User: The target is a DUF1353 domain-containing protein from Entomomonas: MPFLNDLILKVIPNGTWQLAEPLTYDHPKYGLINVPSGFTTDLASIPRIAWRIVNPSTPGTRRPAVIHDYIYNHLTHRFGRKQADKIFYDALRECGTNYLLANSMYFAVRIGGKGSWQD

The starting antibody Fv, numbered sequentially along each chain, is: VH: QVQLQESGPGLVKPSETLSLTCTVSGYAIKRGERYGWIRQPPGKGLEWIGSITARGNAEYNPSLKTRVTISVDTSKNQFSLKLSSVTAADTAVYYCARWGYDDDDSDNEPDEFREIWGQGTMVTVSS VL: QSALTQPPSASGSPGQSVTISCTGTSSDVGRYSFVSWYQQHPGKAPKLMIYEDSYRSSGVPDRFSGSKSGNTASLTVSGLQAEDEADYYCSSIDHYNLMVFGGGTKLTVL

The predicted pose of the binder on its target:
């Protein structure tokens, strides 16, 4: 199983989510990616334009979105943005997102994600 | 094709500031890549000095952090190094380099990591 | 300074295989970081040989290979040739997200 644990979140007062426990993803090429407890996210790795096509609450999309958001904010020294987006696609597919939806979400972050990349 | 060329004085007096510029040709400085400085004292190993992104976010080797500034000027397609309060220990060949992955919209596989070094310039710290 | 440990020298005869090790911690070589390998001939800039632990840079012969097990990365040069005589450096990003180099290995072809 590529994710080593379930996503455990708590709501914080500003309407975002905070990891109550670490989330670890074991990618077949890139190895372990660990998101520490305390990381905050709005689960909106996908640009708002793409939300009309995909729902970020769709089952199996939250853990991939957390990994993607963490890479964009904290691992820009380890990965390029295209690699981060491919990792997102891979994680979506492994969590059961079908080919068309996973590709749609991939292209959404390719098109709209550059402004969020914290390089 | 793509070339990086270091320029600056080859001789710097102790206590002064070492100042180098790297001119990038054949390629525009852009987001998604890092532009950095590495040095090598004569007969010794490589030491990373620091790097900067096109947006101006810099990182520095902690052992040099209090003395080093790296800057980028995208309009001149250059990035630079200033190392203050130099001593003889700062005598080295200084290399500029560019590294990173392509962030184009093509779906090329595999993703190619790209790295280009300048030829290096010798800087001697001496009276 | 350097967080990565390499042997100071290695040697082999033409046609043989030589492996150079690069040892760090779980946070700078292990499963959380990529290791790169550089070749440097005297008077020349370093040349990237291996990136992402095991991928060869463009134009690098396939007799150069990289691998990683635990906290040790390895560069293997098979079919050793005279032009492989050079200094070799590993590098990675340490647990503070800063680039570090190994101390270097002088490879001699006997």
């Amino acid at each position: 199983m590529p994710f080593l644990n379930d996503l455990i979140l708590k709501v914080i007062p500003n309407g975002t989510w905070q990891l109550a426990e670490p989330l670890t993803y074991d990618h077949p090429k890139y190895g372990l990616i660990n998101v520490p407890s305390g990381f905050t996210t709005d689960l909106a790795s996908i640009p708002r334009i793409a939300w009309r096509i995909v729902n970020p609450s769709t089952p199996g999309t939250r853990r991939p979105a957390v990994i993607h958001d963490y890479i964009y904010n904290h691992l820009t020294h380890r990965f390029g943005r295209k690699q981060a987006d491919k990792i997102f696609y891979d994680a979506l597919r492994e969590c059961g997102t079908n080919y068309l939806l996973a590709n749609s979400m991939y292209f959404a972050v390719r098109i709209g994600g550059k402004g969020s990349w914290q390089d | 094709q793509v070339q990086l060329q270091e320029s600056g004085p080859g001789l710097v007096k102790p206590s002064e500031t070492l100042s180098l510029t790297c001119t990038v040709s054949g390629y525009a400085i852009k987001r998604g890549e890092r532009y950095g400085w590495i040095r090598q004292p004569p007969g010794k190993g490589l030491e990373w000095i620091g790097s900067i992104t096109a947006r101006g976010n810099a990182e520095y080797n902690p052992s040099l952090k209090t003395r080093v500034t790296i800057s980028v000027d995208t309009s001149k397609n250059q990035f630079s190094l200033k190392l203050s309060s130099v001593t003889a220990a700062d005598t080295a060949v200084y290399y500029c380099a560019r590294w990173g992955y392509d962030d184009d919209d093509s779906d090329n596989e595999p993703d190619e990591f790209r790295e280009i070094w300048g030829q290096g310039t010798m800087v001697t710290v001496s009276s | 300074q350097s967080a990565l440990t390499q042997p100071p020298s290695a040697s082999g005869s033409p046609g043989q295989s030589v492996t150079i090790s690069c040892t760090g911690t779980s946070s700078d070589v292990g499963r959380y970081s990529f290791v790169s390998w550089y070749q440097q001939h005297p008077g020349k800039a370093p040349k990237l040989m291996i990136y992402e632990d095991s991928y060869r840079s463009s134009g690098v012969p396939d007799r150069f290979s990289g691998s990683k097990s635990g906290n040790t990365a390895s560069l293997t040069v098979s079919g050793l040739q005279a032009e492989d005589e050079a200094d070799y450096y590993c590098s990675s990003i340490d647990h503070y997200n800063l680039m570090v180099f190994g101390g270097g290995t002088k490879l001699t072809v006997l």

All structures and outcomes here are computed predictions, not measurements.

What happens with tyrosine in place of VH Arg34?

Advisor: This CDR-H1 arginine rests against target His77 and hydrogen-bonds to it. The variant ranks higher and becomes the running best. Tyrosine lies against target Thr76 and His77, bonding to the threonine and the histidine's backbone, so a ring with a polar tip probably suits this patch.

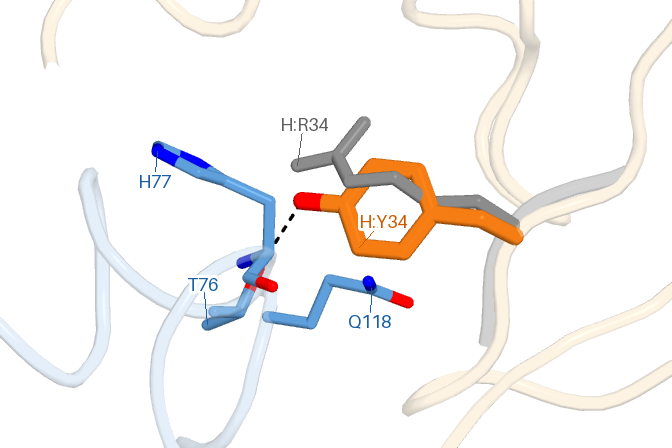
Tyrosine (orange) in place of VH Arg34 (gray), with target Thr76, His77 and Gln118 (blue). Dashes in these pictures mark polar contacts in a single prediction; the text goes by what most predictions agree on, which may be fewer bonds.

User: How about glutamate in place of VH Asp107, with aspartate in place of VL Asn97?

Advisor: Asp107, in CDR-H3, grazes target Lys82 and Tyr106; Asn97, in CDR-L3, touches target His77. Predicted affinity is far lower. No reliable pose emerges, leaving no contacts to explain the drop.

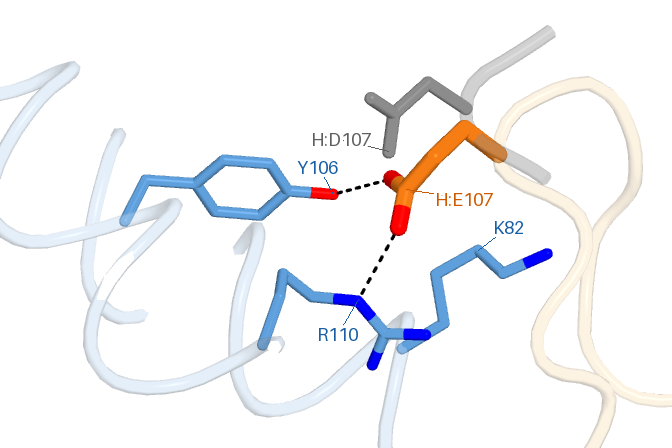
Glutamate in place of VH Asp107, with target Lys82, Tyr106 and Arg110.

User: And lysine in place of VH Arg31, with isoleucine in place of VL His95?

Advisor: Arg31 forms a salt bridge with target Asp119 and bonds to the Gly115 backbone, while His95 skims target Leu75 and His77. The pair underperforms badly in silico and cannot be placed confidently. Lysine keeps the charge but has fewer hydrogen-bond donors, which may matter, though either mutation could be responsible.

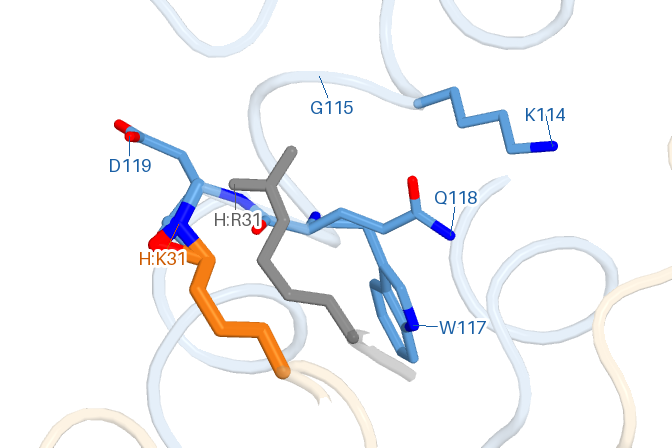
Lysine in place of VH Arg31, with target Gly115, Gln118 and Asp119.

User: What about leucine in place of VL Tyr32 and isoleucine in place of VL Asp94?

Advisor: Tyr32, in CDR-L1, contacts target Leu32 and Asn34, and its backbone bonds to Arg78. Asp94's backbone bonds to target His77. This variant ranks far lower, with no dependable pose. Losing the ring or the charge could be the cause.

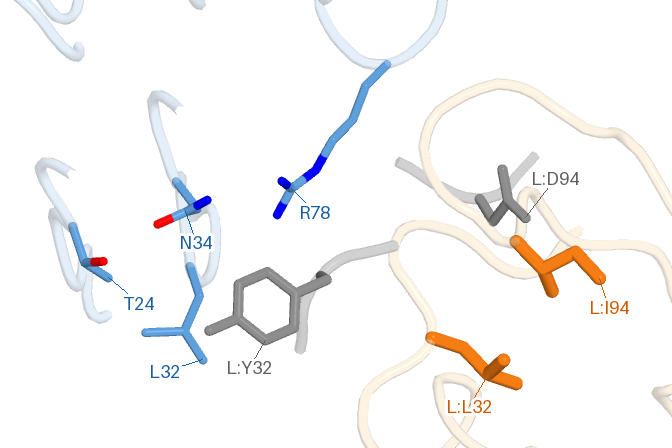
Leucine in place of VL Tyr32 and isoleucine in place of VL Asp94, overlaid on the earlier pose with target Leu32, Asn34 and Arg78.

User: Histidine in place of VH Gly32, plus leucine in place of VL Asn97?

Advisor: The glycine's backbone bonds to target Gln118, and Asn97 touches target His77. The combination is predicted to impair binding severely, and its placement is uncertain. Crowding in CDR-H1 or the loss of a polar amide might explain it.

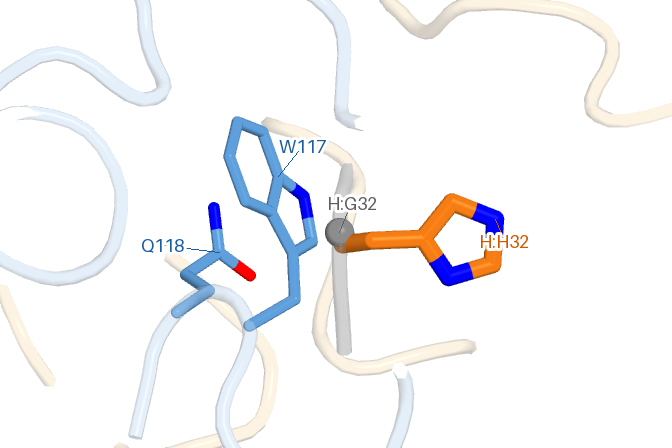
Histidine in place of VH Gly32, overlaid on the earlier pose with target Trp117 and Gln118.

User: What does phenylalanine in place of VH Tyr34 do, alongside valine in place of VL Phe34?

Advisor: The tyrosine bonds to target Thr76 and His77; VL Phe34 leans on target Arg78 and Phe79. Predicted affinity is much lower, without a trustworthy pose. One mutation removes a hydroxyl and the other a broad ring, and either loss could matter.

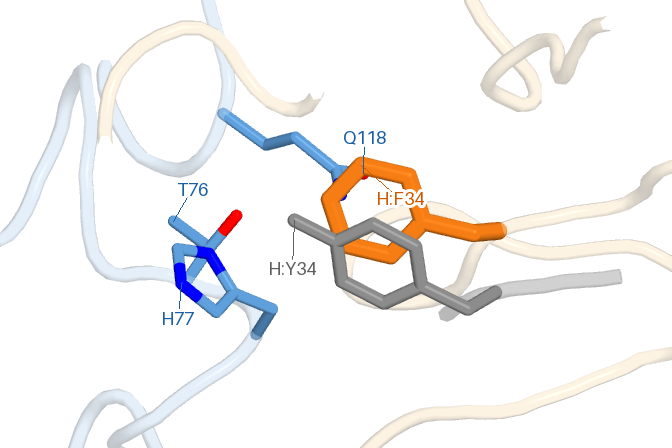
Phenylalanine in place of VH Tyr34, with target Thr76, His77 and Gln118.

User: And asparagine in place of VH Glu33, with tyrosine in place of VL Phe34?

Advisor: Glu33's backbone bonds to target Gln118, and Phe34 meets target Arg78 and Phe79. The variant ranks lower. Asparagine preserves the backbone bond, but tyrosine keeps only Arg78, and VL Arg31 loses some contacts. Perhaps the added hydroxyl disturbs the aromatic packing, though its effect is not isolated.

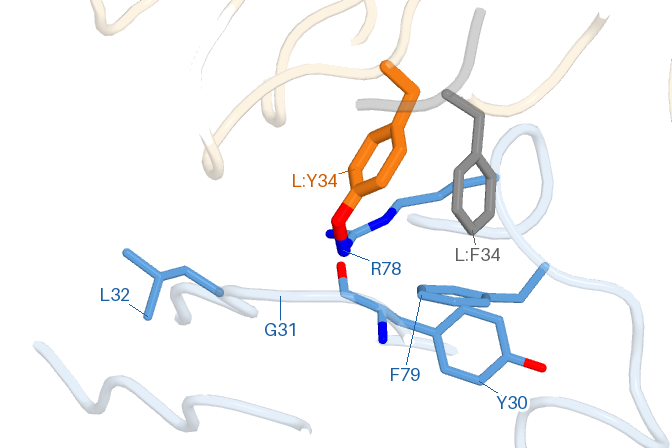
Tyrosine in place of VL Phe34, with target Tyr30, Arg78 and Phe79.

User: Leucine in place of VH Gly32, with asparagine in place of VL Asp94?

Advisor: Both original residues bond through their backbones, to target Gln118 and His77 respectively. This pair underperforms heavily in silico and yields no convincing pose. Altered loop shape is one possible reason.

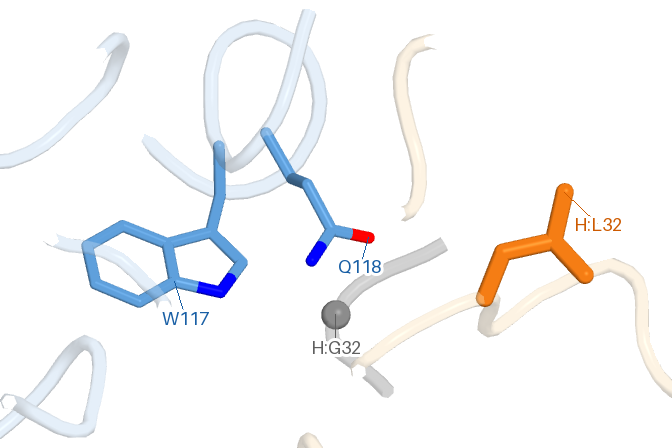
Leucine in place of VH Gly32, overlaid on the earlier pose with target Trp117 and Gln118.

User: How about asparagine in place of VH Gly32 and glutamate in place of VH Asp103?

Advisor: Gly32 bonds to target Gln118, and Asp103, in CDR-H3, pairs with target Arg81. Predicted affinity is higher, so both mutations join the running best. Asparagine nestles against target Thr76, Trp117 and Gln118, while glutamate bridges both Arg81 and Arg110, although VH Tyr34 loses hydrogen bonds. The extra packing, the longer acid's reach, or both may account for the gain.

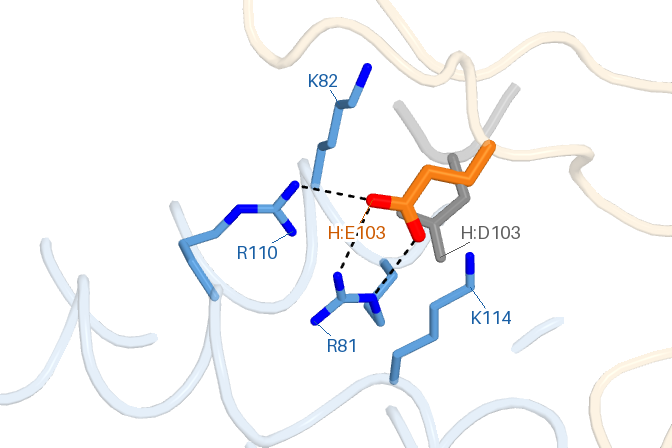
Glutamate in place of VH Asp103, with target Arg81, Lys82 and Arg110.

User: What about lysine in place of VH Arg55 and tyrosine in place of VH Glu103?

Advisor: Arg55, in CDR-H2, bonds to target Asn73 and the backbones of Tyr72, Ser116 and Trp117. Glu103 bridges target Arg81 and Arg110. The variant ranks far lower, its pose unresolved. Lysine probably cannot reproduce arginine's spread of bonds, and tyrosine lacks the charge for salt bridges.

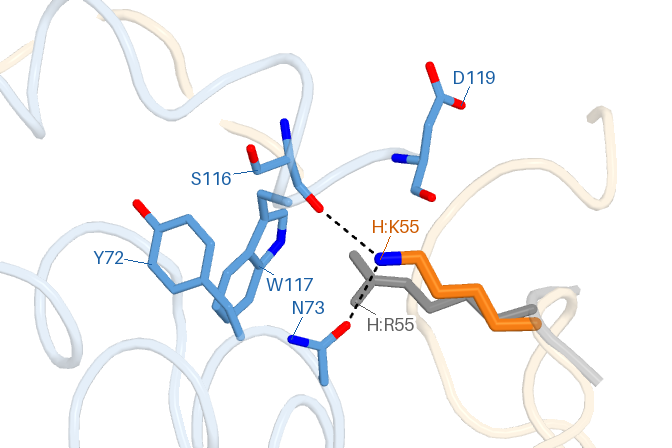
Lysine in place of VH Arg55, with target Tyr72, Asn73, Ser116 and Trp117.

User: Glutamate in place of VH Asp107, with asparagine in place of VL Ser33?

Advisor: Asp107 now pairs with target Arg110, while Ser33 only brushes target Arg78. The variant is predicted to improve binding and becomes the running best. Glutamate keeps the salt bridge; asparagine bonds to the backbones of target Lys29 and Tyr30 and rests against the latter. Those contacts suggest a useful amide, but neither mutation can be credited alone.

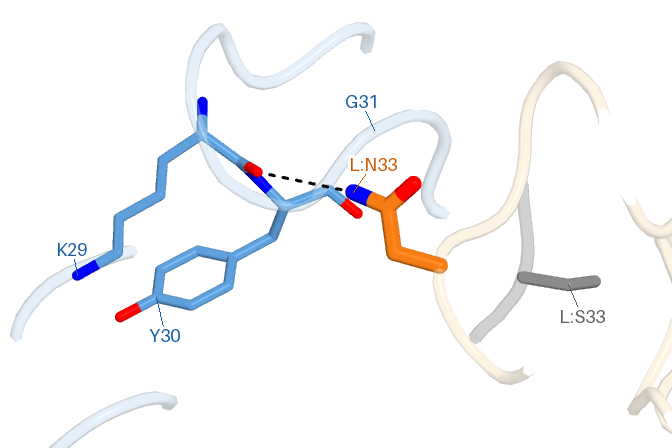
Asparagine in place of VL Ser33, with target Lys29, Tyr30 and Gly31.

User: And serine in place of VH Asn32, with glutamine in place of VH Tyr101?

Advisor: Asn32 engages target Thr76, Trp117 and Gln118. Tyr101 lies across target Arg78, Phe79 and Gly80, bonding to Arg78's backbone. Predicted affinity is far lower. Serine loses Gln118, and glutamine loses Arg78 while adding bonds to target Gly80 and Gln83. The new bonds apparently do not offset what is lost, including VH Arg31's salt bridge.

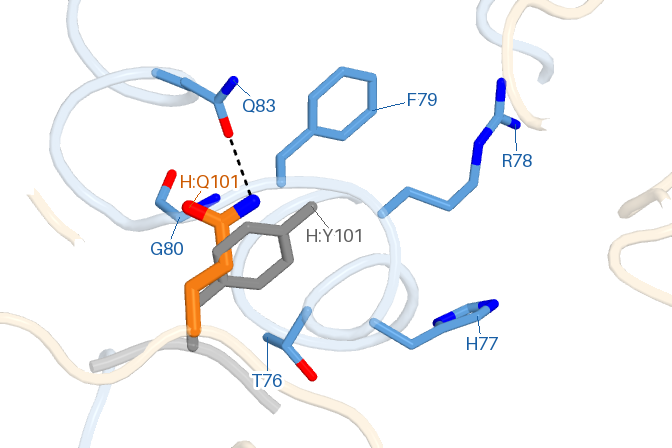
Glutamine in place of VH Tyr101, with target Arg78, Phe79, Gly80 and Gln83.

User: What does leucine in place of VL Tyr32 do alone?

Advisor: In the running best, this tyrosine touches target Leu32. The mutation is predicted to impair binding greatly. Leucine makes no consistent contact, VL Arg31 lets go of target Leu32, and VL Asn33 loses its bond to target Lys29. The tyrosine may therefore help position its whole loop.

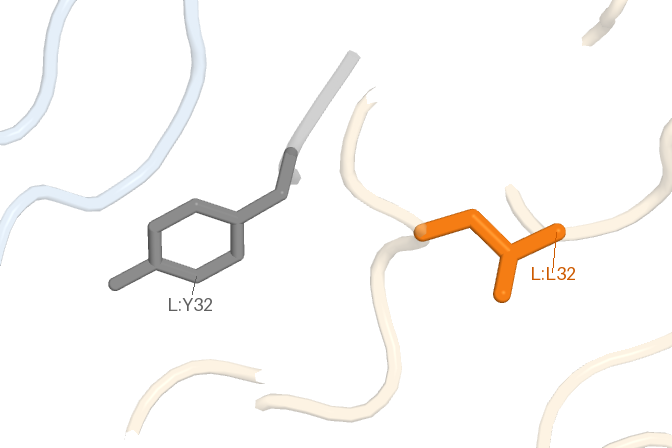
Leucine in place of VL Tyr32, with the earlier binder overlaid on the new pose.

User: And leucine in place of VL Tyr32 with aspartate in place of VL His95?

Advisor: Tyr32 touches target Leu32, and His95 now bonds to target Asn34. This variant ranks far lower and has no credible pose. The leucine alone could explain that, so aspartate's effect is unclear.

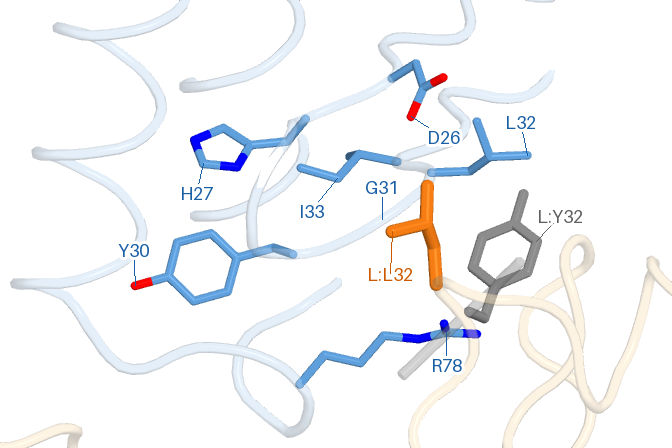
Leucine in place of VL Tyr32, overlaid on the earlier pose with target Asp26, Leu32 and Arg78.

User: Which design is best overall?

Advisor: The one carrying VH Asn32, Tyr34, Glu103 and Glu107 with VL Asn33, which far outperforms the start in silico: VH: QVQLQESGPGLVKPSETLSLTCTVSGYAIKRNEYYGWIRQPPGKGLEWIGSITARGNAEYNPSLKTRVTISVDTSKNQFSLKLSSVTAADTAVYYCARWGYDEDDSENEPDEFREIWGQGTMVTVSS VL: QSALTQPPSASGSPGQSVTISCTGTSSDVGRYNFVSWYQQHPGKAPKLMIYEDSYRSSGVPDRFSGSKSGNTASLTVSGLQAEDEADYYCSSIDHYNLMVFGGGTKLTVL

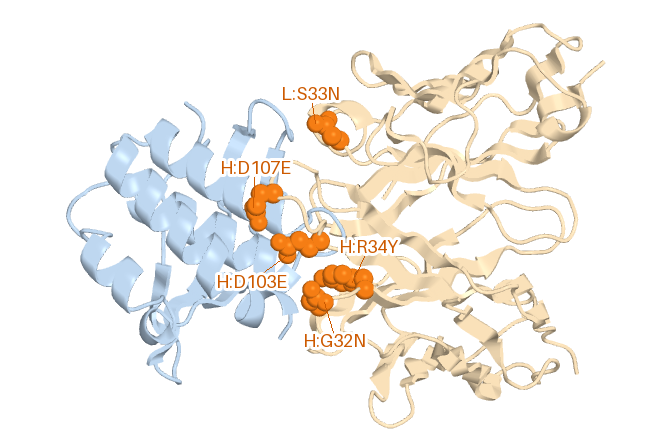
The final complex, with the target pale blue, the binder pale orange and the mutated side chains as orange spheres.

User: What does this target want from a binder?

Advisor: The predictions favor acids at VH 103 and 107, facing the target's basic Arg81 and Arg110 patch, and arginines at VH 31 and 55, reaching target Asp119 and nearby backbone. They favor aromatics along the target's His74 to Gly80 stretch: VH Tyr34, VH Tyr101 and VL Phe34. Asparagines at VH 32 and VL 33 bond to exposed target backbone, while VL Arg31 and Tyr32 hold target Leu32.

The clearest thing to avoid is leucine in place of VL Tyr32. Replacing the other aromatics, swapping those VH arginines for lysine, or making CDR-L3's polar positions hydrophobic also looks unfavorable, though that evidence comes only from paired mutations.